# Mutations in a nanobody directed at an IS110 family transposase

The target was an IS110 family transposase from *Hungatella xylanolytica*, and the sequence used may represent a single domain. The site comprised one face of a helix, with neighbouring strand and loop residues.

Target sequence: MKEKNRLPLNAFFVGIDIASRIHVISALDFNQQFFIKMKPVENTQEGAVLLESLIVDVLTANHQFKYVVIGMESTGFYGVHLANFLSSSELLTPFSVRVYCLNPKEVKKLQEILQ

Starting nanobody: QVQLVESGGGLVQAGGSLRLSCAASRSIISRYIVGWYRQAPGKQRELVADIYLSGLTNYADSVKGRFTIARDNAKNTAYLQMNSLKPEDTAVYYCNALPLRPSSDDLWGQGTQVTVSS

Predicted structure:
């Protein structure tokens, strides 16, 4: 937590609303400008690959991003596979990807850290 | 401004084929996630296919194995090849481009009608 008070302005933030069948993706920069709004992906291996590719596509089109921060809001275990997949992504490793699995309280903490 | 123009729609018999084209007014196809959506009367617009910058493609279950999305960056055009067409494929087909830039809305074409007769 101590280093997060100095997060770079060039981080790409991805928020994932986790559900049993469909996850909903939004993504934004430090200034909270959206790059992805409410895009659904299935809770499947194919959906995980599409989400990874979507993140990489944004990074490829926007060279200012050096870091990727992914927050998953979940009330259960439905997001574990996706969290593991993204955390181990060879494509996201160069961006020091960090994945957080959050409940509502933890979402508030993440917002405070990013300020 | 950037505009998307669809073409290639029309009337076709069931089992037939059509190829839709989406031409952009500027060299943008290589920098956008490009998709095809369709809307039948009384229904909501639905994703048919999209293609990512990496070349990864995604299809609705109802069209898998029958439709193929592709892009030609040199011609700044995206295509939807529609084979084995069915009457339930009848809809207005829209090209969509996702700019992947902050605060930018998706780009949409005006649509092209596809009608599949039995």
């Amino acid at each position: 937590m101590k280093e997060k008070n100095r997060l770079p302005l060039n981080a790409f933030f991805v928020g994932i609303d986790i559900a049993s069948r469909i996850h909903v993706i939004s993504a934004l920069d430090f200034n909270q400008q959206f790059f992805i709004k409410m895009k659904p992906v299935e809770n499947t291996q194919e959906g995980a690959v599409l989400l990874e590719s979507l993140i990489v596509d944004v990074l490829t089109a926007n060279h200012q991003f050096k870091y990727v921060v992914i927050g998953m809001e979940s009330t259960g275990f439905y997001g574990v596979h996706l969290a593991n997949f993204l955390s181990s992504s060879e494509l996201l490793t160069p961006f020091s990807v960090r994945v957080y699995c959050l409940n509502p309280k933890e979402v508030k903490k993440l917002q405070e850290i990013l300020q | 401004q950037v505009q998307l123009v669809e073409s290639g729609g029309g009337l076709v018999q069931a089992g037939g084929s059509l190829r839709l084209s989406c031409a952009a007014s500027r060299s943008i196809i290589s920098r956008y996630i490009v998709g095809w959506y369709r809307q039948a009367p009384g229904k909501q617009r639905e994703l048919v296919a999209d293609i990512y910058l990496s070349g990864l493609t995604n299809y609705a279950d109802s069209v898998k194995g029958r439709f193929t999305i592709a892009r030609d960056n040199a011609k700044n055009t995206a295509y939807l090849q529609m084979n084995s067409l069915k009457p339930e494929d009848t809809a207005v087909y829209y090209c969509n481009a996702l700019p992947l830039r902050p605060s930018s809305d998706d780009l949409w074409g005006q649509g092209t009608q596809v009608t599949v007769s039995s």

All structures and outcomes described here were computed, and real binding may differ. Residues are numbered sequentially along each chain, without an antibody numbering scheme.

Initially, the binder's CDR2 loop lay along the target helix, with Tyr52 against the target's Leu50, Ser53, Leu54 and Asp57. CDR3 reached the target's Asp57 and Asn62 and the stretch from Gln33 to Phe35. Each candidate was made from, and compared with, the best design so far, termed the baseline.

## N58R

With N58R in place, the target was predicted to be engaged far worse than by the baseline. In CDR2, Asn58 had rested against the target's Leu50, whereas the arginine variant could not be placed reliably. A long, positively charged side chain may fit poorly beside that leucine.

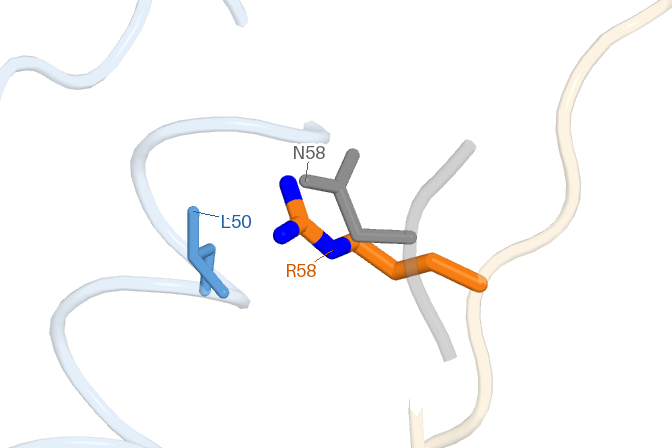
N58R beside Leu50, with the old side chain in gray, the new one in orange and the target residue in blue. Throughout, dashed lines are the polar contacts of just the one model drawn; the description keeps to bonds found in a majority of the models.

## I33K

Put simply, I33K made the modelled binder stick much less tightly. Ile33 of CDR1 had only grazed the target's Leu54 and Asp57, yet lysine left no dependable binding mode. Burying a charge here may have cost more than the nearby aspartate could repay.

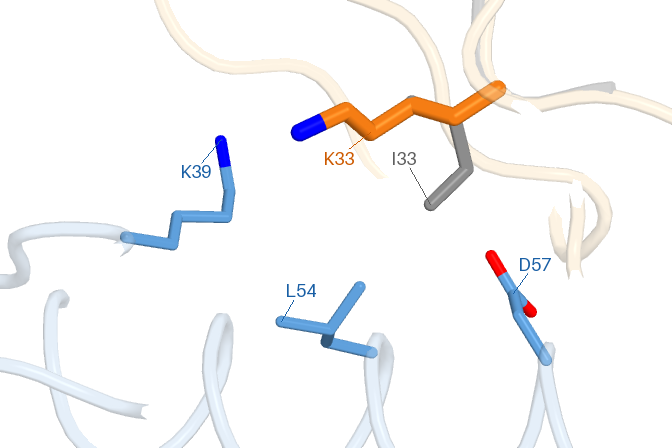
I33K laid onto the earlier design's pose, with target Lys39, Leu54 and Asp57.

## D50H

The binder with D50H was expected to bind far less avidly than the baseline. Asp50 of CDR2 had formed a salt bridge with the target's Lys39. Histidine lacks the necessary negative charge, which may explain why the variant's placement became uncertain.

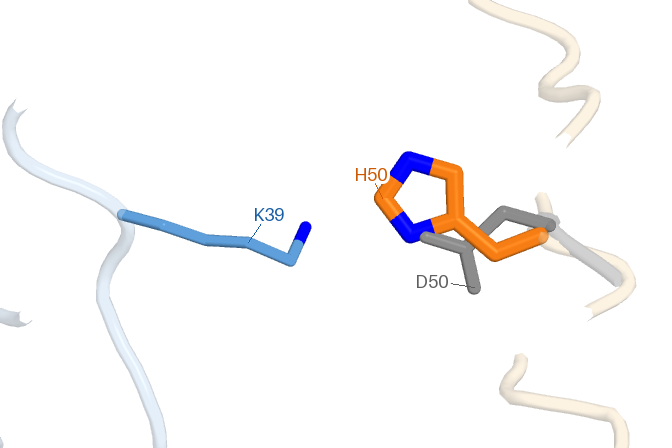
D50H laid onto the earlier design's pose, with target Lys39.

## N58D/L100T

For the N58D/L100T candidate, the predicted strength of binding shrank sharply. The binder's Asn58 had touched target Leu50, while Leu100 of CDR3 had lain against target Asp57 and made a backbone hydrogen bond with Asn62. No reliable complex emerged, and the effects of the mutations could not be separated.

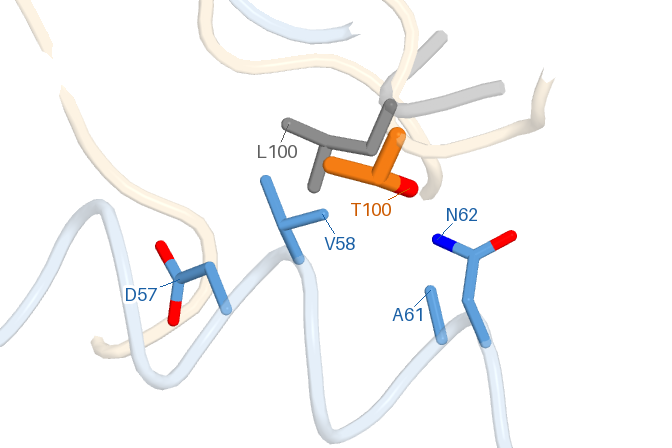
L100T with target Asp57, Val58, Ala61 and Asn62.

## L56V

With L56V in place, predicted engagement of the target improved, and this candidate became the baseline. Leu56 of CDR2 had contacted the target's Val49 and Leu50, whereas valine sat against Ser53. The binder's Lys64 gained a salt bridge to target Glu46, and its Ser54 lost a hydrogen bond to target Ser53. The shorter side chain may have let the loop settle differently on the helix.

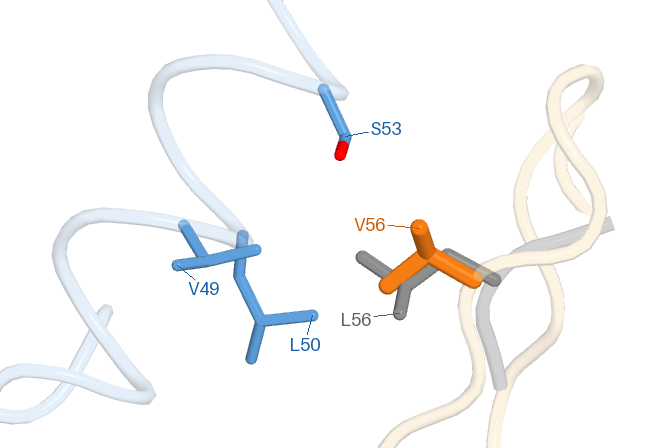
L56V with target Val49, Leu50 and Ser53.

## Y52F/N58Y/L98Q

Y52F/N58Y/L98Q made the binder stick less tightly in the prediction. Phe52 kept the tyrosine's contacts with the helix, and Tyr58 stayed against target Leu50 while adding a hydrogen bond to Glu42. In CDR3, Gln98 brushed the target's Phe35, Lys39 and Leu54, where leucine had made no consistent contact. These contacts did not explain the decline.

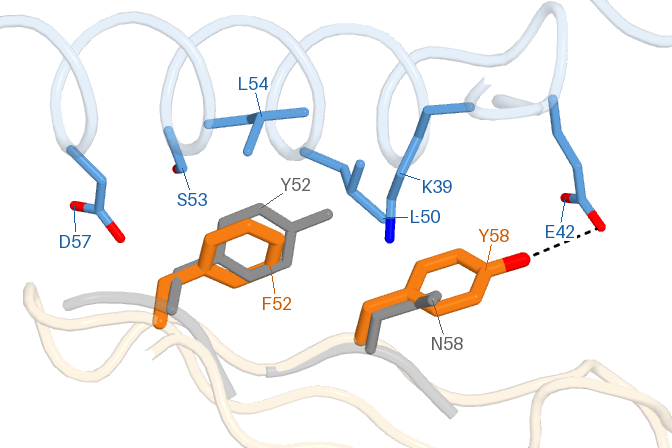
Y52F/N58Y with target Lys39, Glu42, Leu50, Ser53, Leu54 and Asp57.

## P102F

The binder with P102F was expected to bind much less avidly than the baseline. Pro102 of CDR3 had nestled against the target's Gln33 and Phe35, and phenylalanine left the complex poorly defined. The larger ring may not have fitted, or the loop may have needed proline's rigidity.

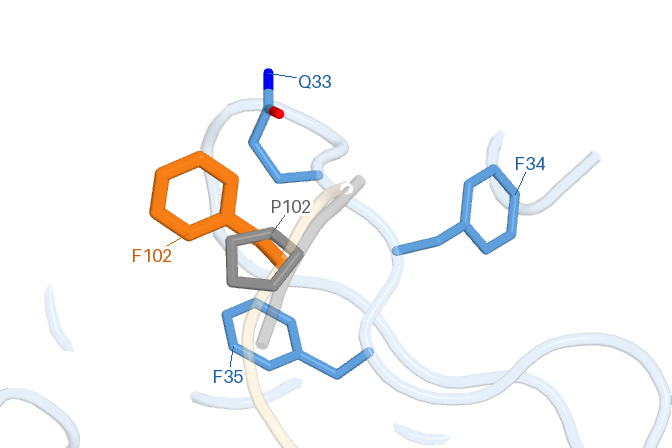
P102F with target Gln33, Phe34 and Phe35.

## I33R/T57I/L100M

For I33R/T57I/L100M, computed binding strength fell steeply. The binder's Ile33 had lightly touched target Leu54 and Asp57, and its Thr57, in CDR2, had skimmed Leu50. Its Leu100 had covered target Asp57, Val58 and Ala61. The variant had no trustworthy placement. A positive charge at position 33 echoed I33K, but either accompanying mutation could have contributed.

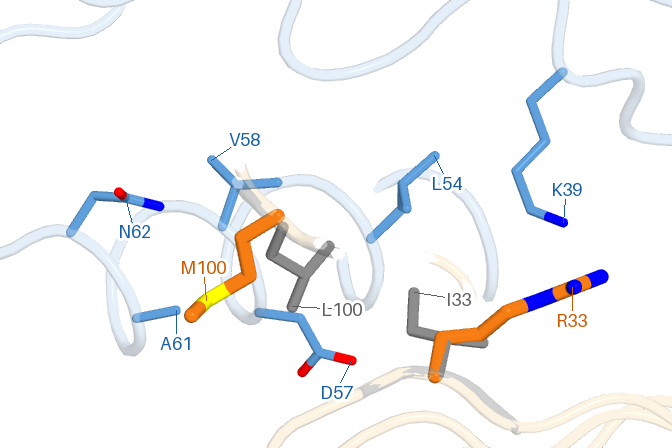
I33R and L100M laid onto the earlier design's pose, with target Lys39, Leu54, Asp57, Val58, Ala61 and Asn62.

## S54T

With S54T in place, the target was predicted to be engaged better, and the mutation joined L56V in the baseline. Ser54 of CDR2 had scarcely reached the target's Ser53 and Asp57. Threonine hydrogen-bonded to target Ser53, pressed against Ser53 and Val56, and made a backbone hydrogen bond with Asp57. Its extra methyl group plausibly added packing while orienting the hydroxyl. Elsewhere, binder Ile33 met target Asp57 and binder Val56 met target Val49, although the salt bridge from binder Lys64 was lost.

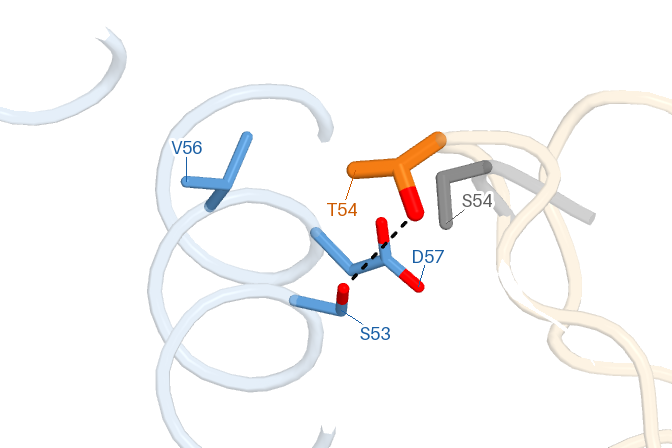
S54T with target Ser53, Val56 and Asp57.

## L53N

L53N made the modelled binder stick more tightly and was carried forward. Like leucine, asparagine at this CDR2 position lay against the target's Asp57 and shared a backbone hydrogen bond with it, while binder Ile33 ceased to pack there. The contacts offered no clear explanation, though a small polar amide may suit a neighbouring carboxylate better than leucine does.

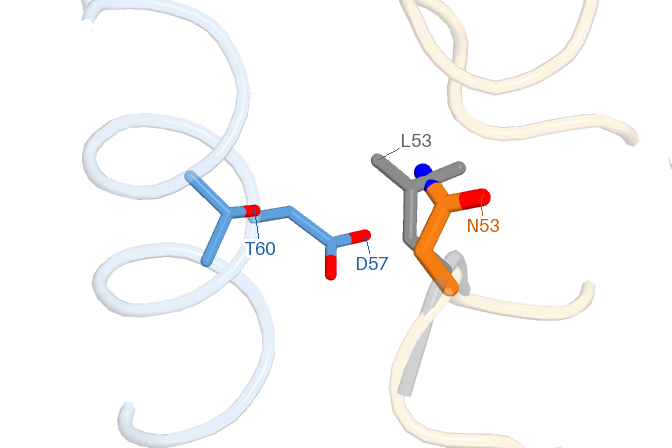
L53N with target Asp57 and Thr60.

## N58D

The binder with N58D alone was expected to bind far less avidly than the baseline. Aspartate rested on the target's Leu50 as asparagine had. The mutation added a negative charge with little change in shape, and the contacts did not account for the loss.

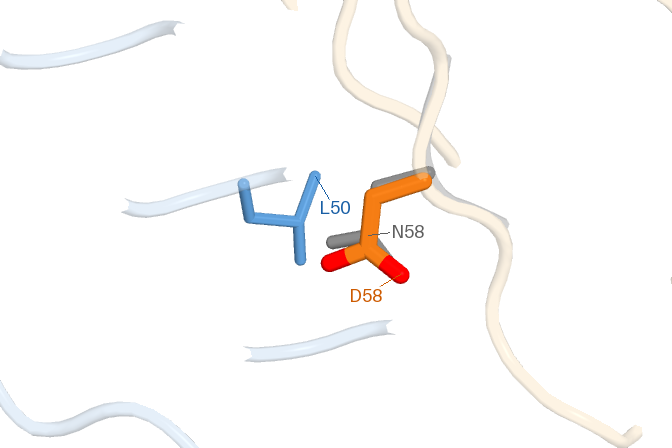
N58D beside target Leu50.

## T54G

For the T54G candidate, predicted binding strength dropped greatly. The binder's Thr54 had engaged target Ser53, Val56 and Asp57 through packing and hydrogen bonds, whereas glycine kept only a glancing contact with Asp57. Removing the side chain probably released an anchor on the helix and may also have loosened the loop.

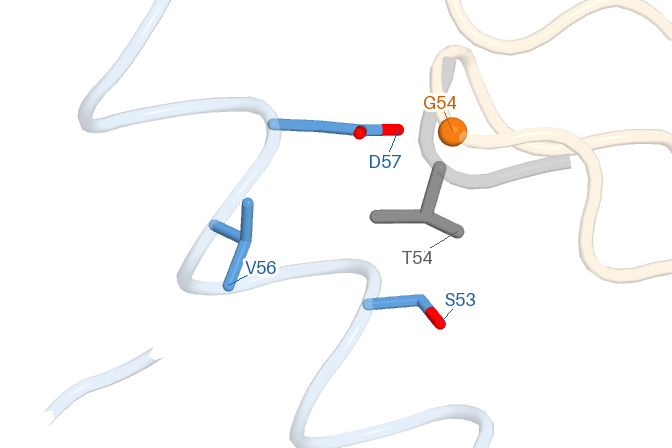
T54G with target Ser53, Val56 and Asp57.

## N53K/T54S

With N53K/T54S in place, modelled engagement was far worse than for the baseline. The binder's Asn53 and Thr54 had together held the target helix at Ser53, Val56 and Asp57, and no convincing arrangement survived their replacement. Serine reversed an earlier favourable mutation, so lysine could not be assigned the loss by itself.

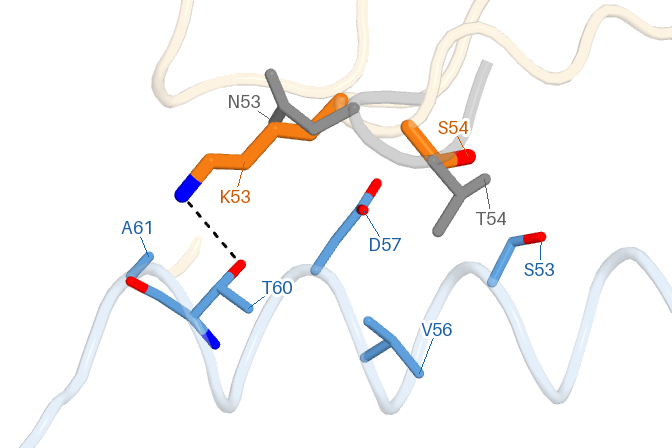
N53K/T54S with target Ser53, Val56, Asp57, Thr60 and Ala61.

## N58D/P99A

N58D/P99A was predicted to make the binder stick more tightly, and both mutations entered the baseline. Asp58 kept the contact with target Leu50, and neither proline nor alanine at CDR3 position 99 touched the target consistently. However, binder Asn53 gained a hydrogen bond to target Asp57, and binder Arg101 settled against target Ala61 and hydrogen-bonded to its backbone.

Because N58D alone had fared badly on the same baseline, P99A made the difference in this pairing, perhaps by freeing the CDR3 backbone. Whether it would have helped without Asp58 was not tested.

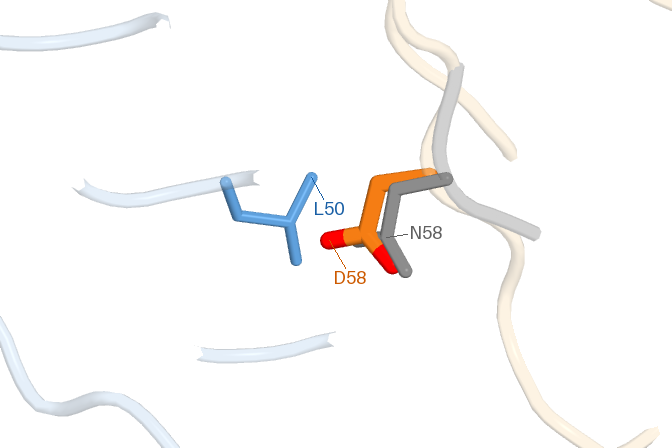
N58D beside target Leu50.

## I28D/R31L/L98Q

The binder with I28D/R31L/L98Q was expected to bind more avidly and became the baseline. In CDR1, position 28 had no lasting target contact before or after, while Leu31 packed against target Ala61, which arginine had only grazed. Gln98 of CDR3 came into faint contact with target Lys39, and binder Arg101 stopped packing against Ala61. The nonpolar pairing of leucine with alanine was a plausible contributor, but no mutation was isolated.

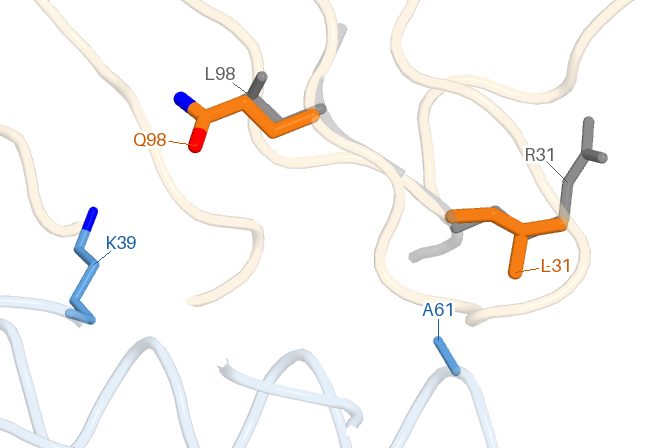
R31L and L98Q with target Lys39 and Ala61.

## R101L

For the R101L candidate, predicted binding strength persisted at about the same level, and the baseline kept arginine. Arg101 of CDR3 had hydrogen-bonded to the backbone of target Ala61, whereas leucine leaned on that residue. One kind of contact appeared to compensate for the other.

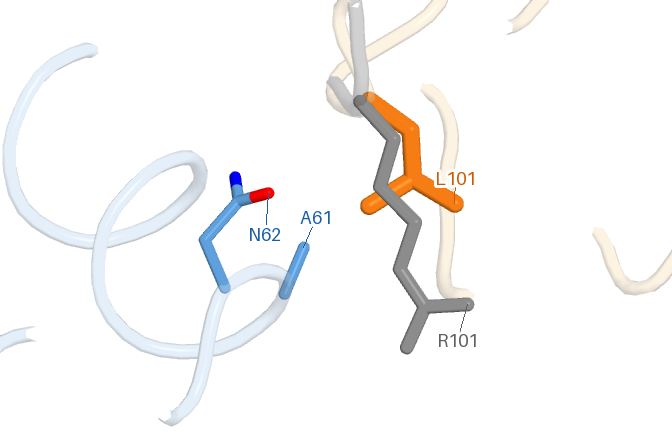
R101L with target Ala61 and Asn62.

## L100Q

With L100Q in place, the target was predicted to be engaged far worse than by the baseline. Glutamine retained leucine's contact with target Val58 and the backbone hydrogen bond with Asn62, but lost its packing against Asp57 and Ala61. Binder Ile33 and Arg101 picked up contacts with those respective residues, while binder Thr54 lost its backbone hydrogen bond with Asp57. A polar amide probably suited this partly nonpolar patch poorly.

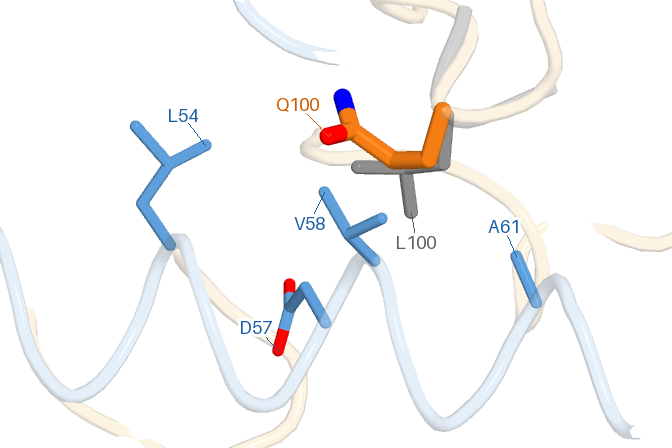
L100Q with target Leu54, Asp57, Val58 and Ala61.

## N53R/D58E/L100N

N53R/D58E/L100N made the modelled binder stick much less tightly. The binder's Asn53 had hydrogen-bonded to target Asp57, its Asp58 had touched Leu50, and its Leu100 had covered the end of the helix. The variant could not be positioned with any certainty. An amide at position 100 recalled L100Q, although the individual effects remained unresolved.

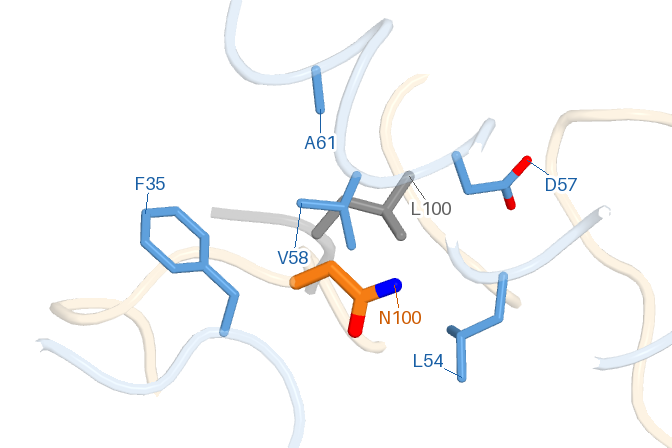
L100N with target Phe35, Leu54, Asp57, Val58 and Ala61.

## The final design: I28D/R31L/L53N/S54T/L56V/N58D/L98Q/P99A

The best design overall was the baseline established by I28D/R31L/L98Q. It was predicted to bind far better than the starting nanobody, and its interface was modelled with confidence.

Final sequence: QVQLVESGGGLVQAGGSLRLSCAASRSDISLYIVGWYRQAPGKQRELVADIYNTGVTDYADSVKGRFTIARDNAKNTAYLQMNSLKPEDTAVYYCNAQALRPSSDDLWGQGTQVTVSS

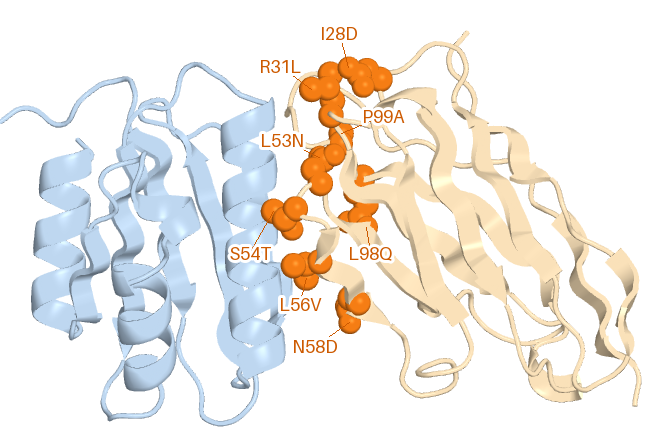
The whole final complex, with the target in pale blue, the binder in pale orange and side chains that differ from the start as orange spheres.

The predictions favoured a CDR2 that fitted closely along the target helix. In the binder, this meant aromatic Tyr52 across the helix face, a small polar Asn53 bonded to target Asp57, Thr54 supplying both a hydroxyl and a methyl group, and a compact hydrophobic Val56. At position 58, beside target Leu50, asparagine served, and aspartate was favoured only together with Ala99.

Toward the end of the helix, the favoured binder placed nonpolar Leu100 over target Asp57, Val58 and Ala61, with Leu31 nearby as a possible aid, and kept Pro102 against target Gln33 and Phe35. Position 101 accepted either arginine or leucine. Binder Asp50 was also worth retaining, although its initial salt bridge was not among the final contacts.

The binder residues to avoid, according to the predictions, were lysine at 33, histidine at 50, glycine at 54, arginine at 58, a polar residue such as glutamine at 100, and phenylalanine at 102. Although the target's acidic Asp57 lay at the centre of the site, no candidate that introduced a positive charge near it improved. The predictions instead favoured surrounding it with neutral hydrogen-bonding groups and close packing.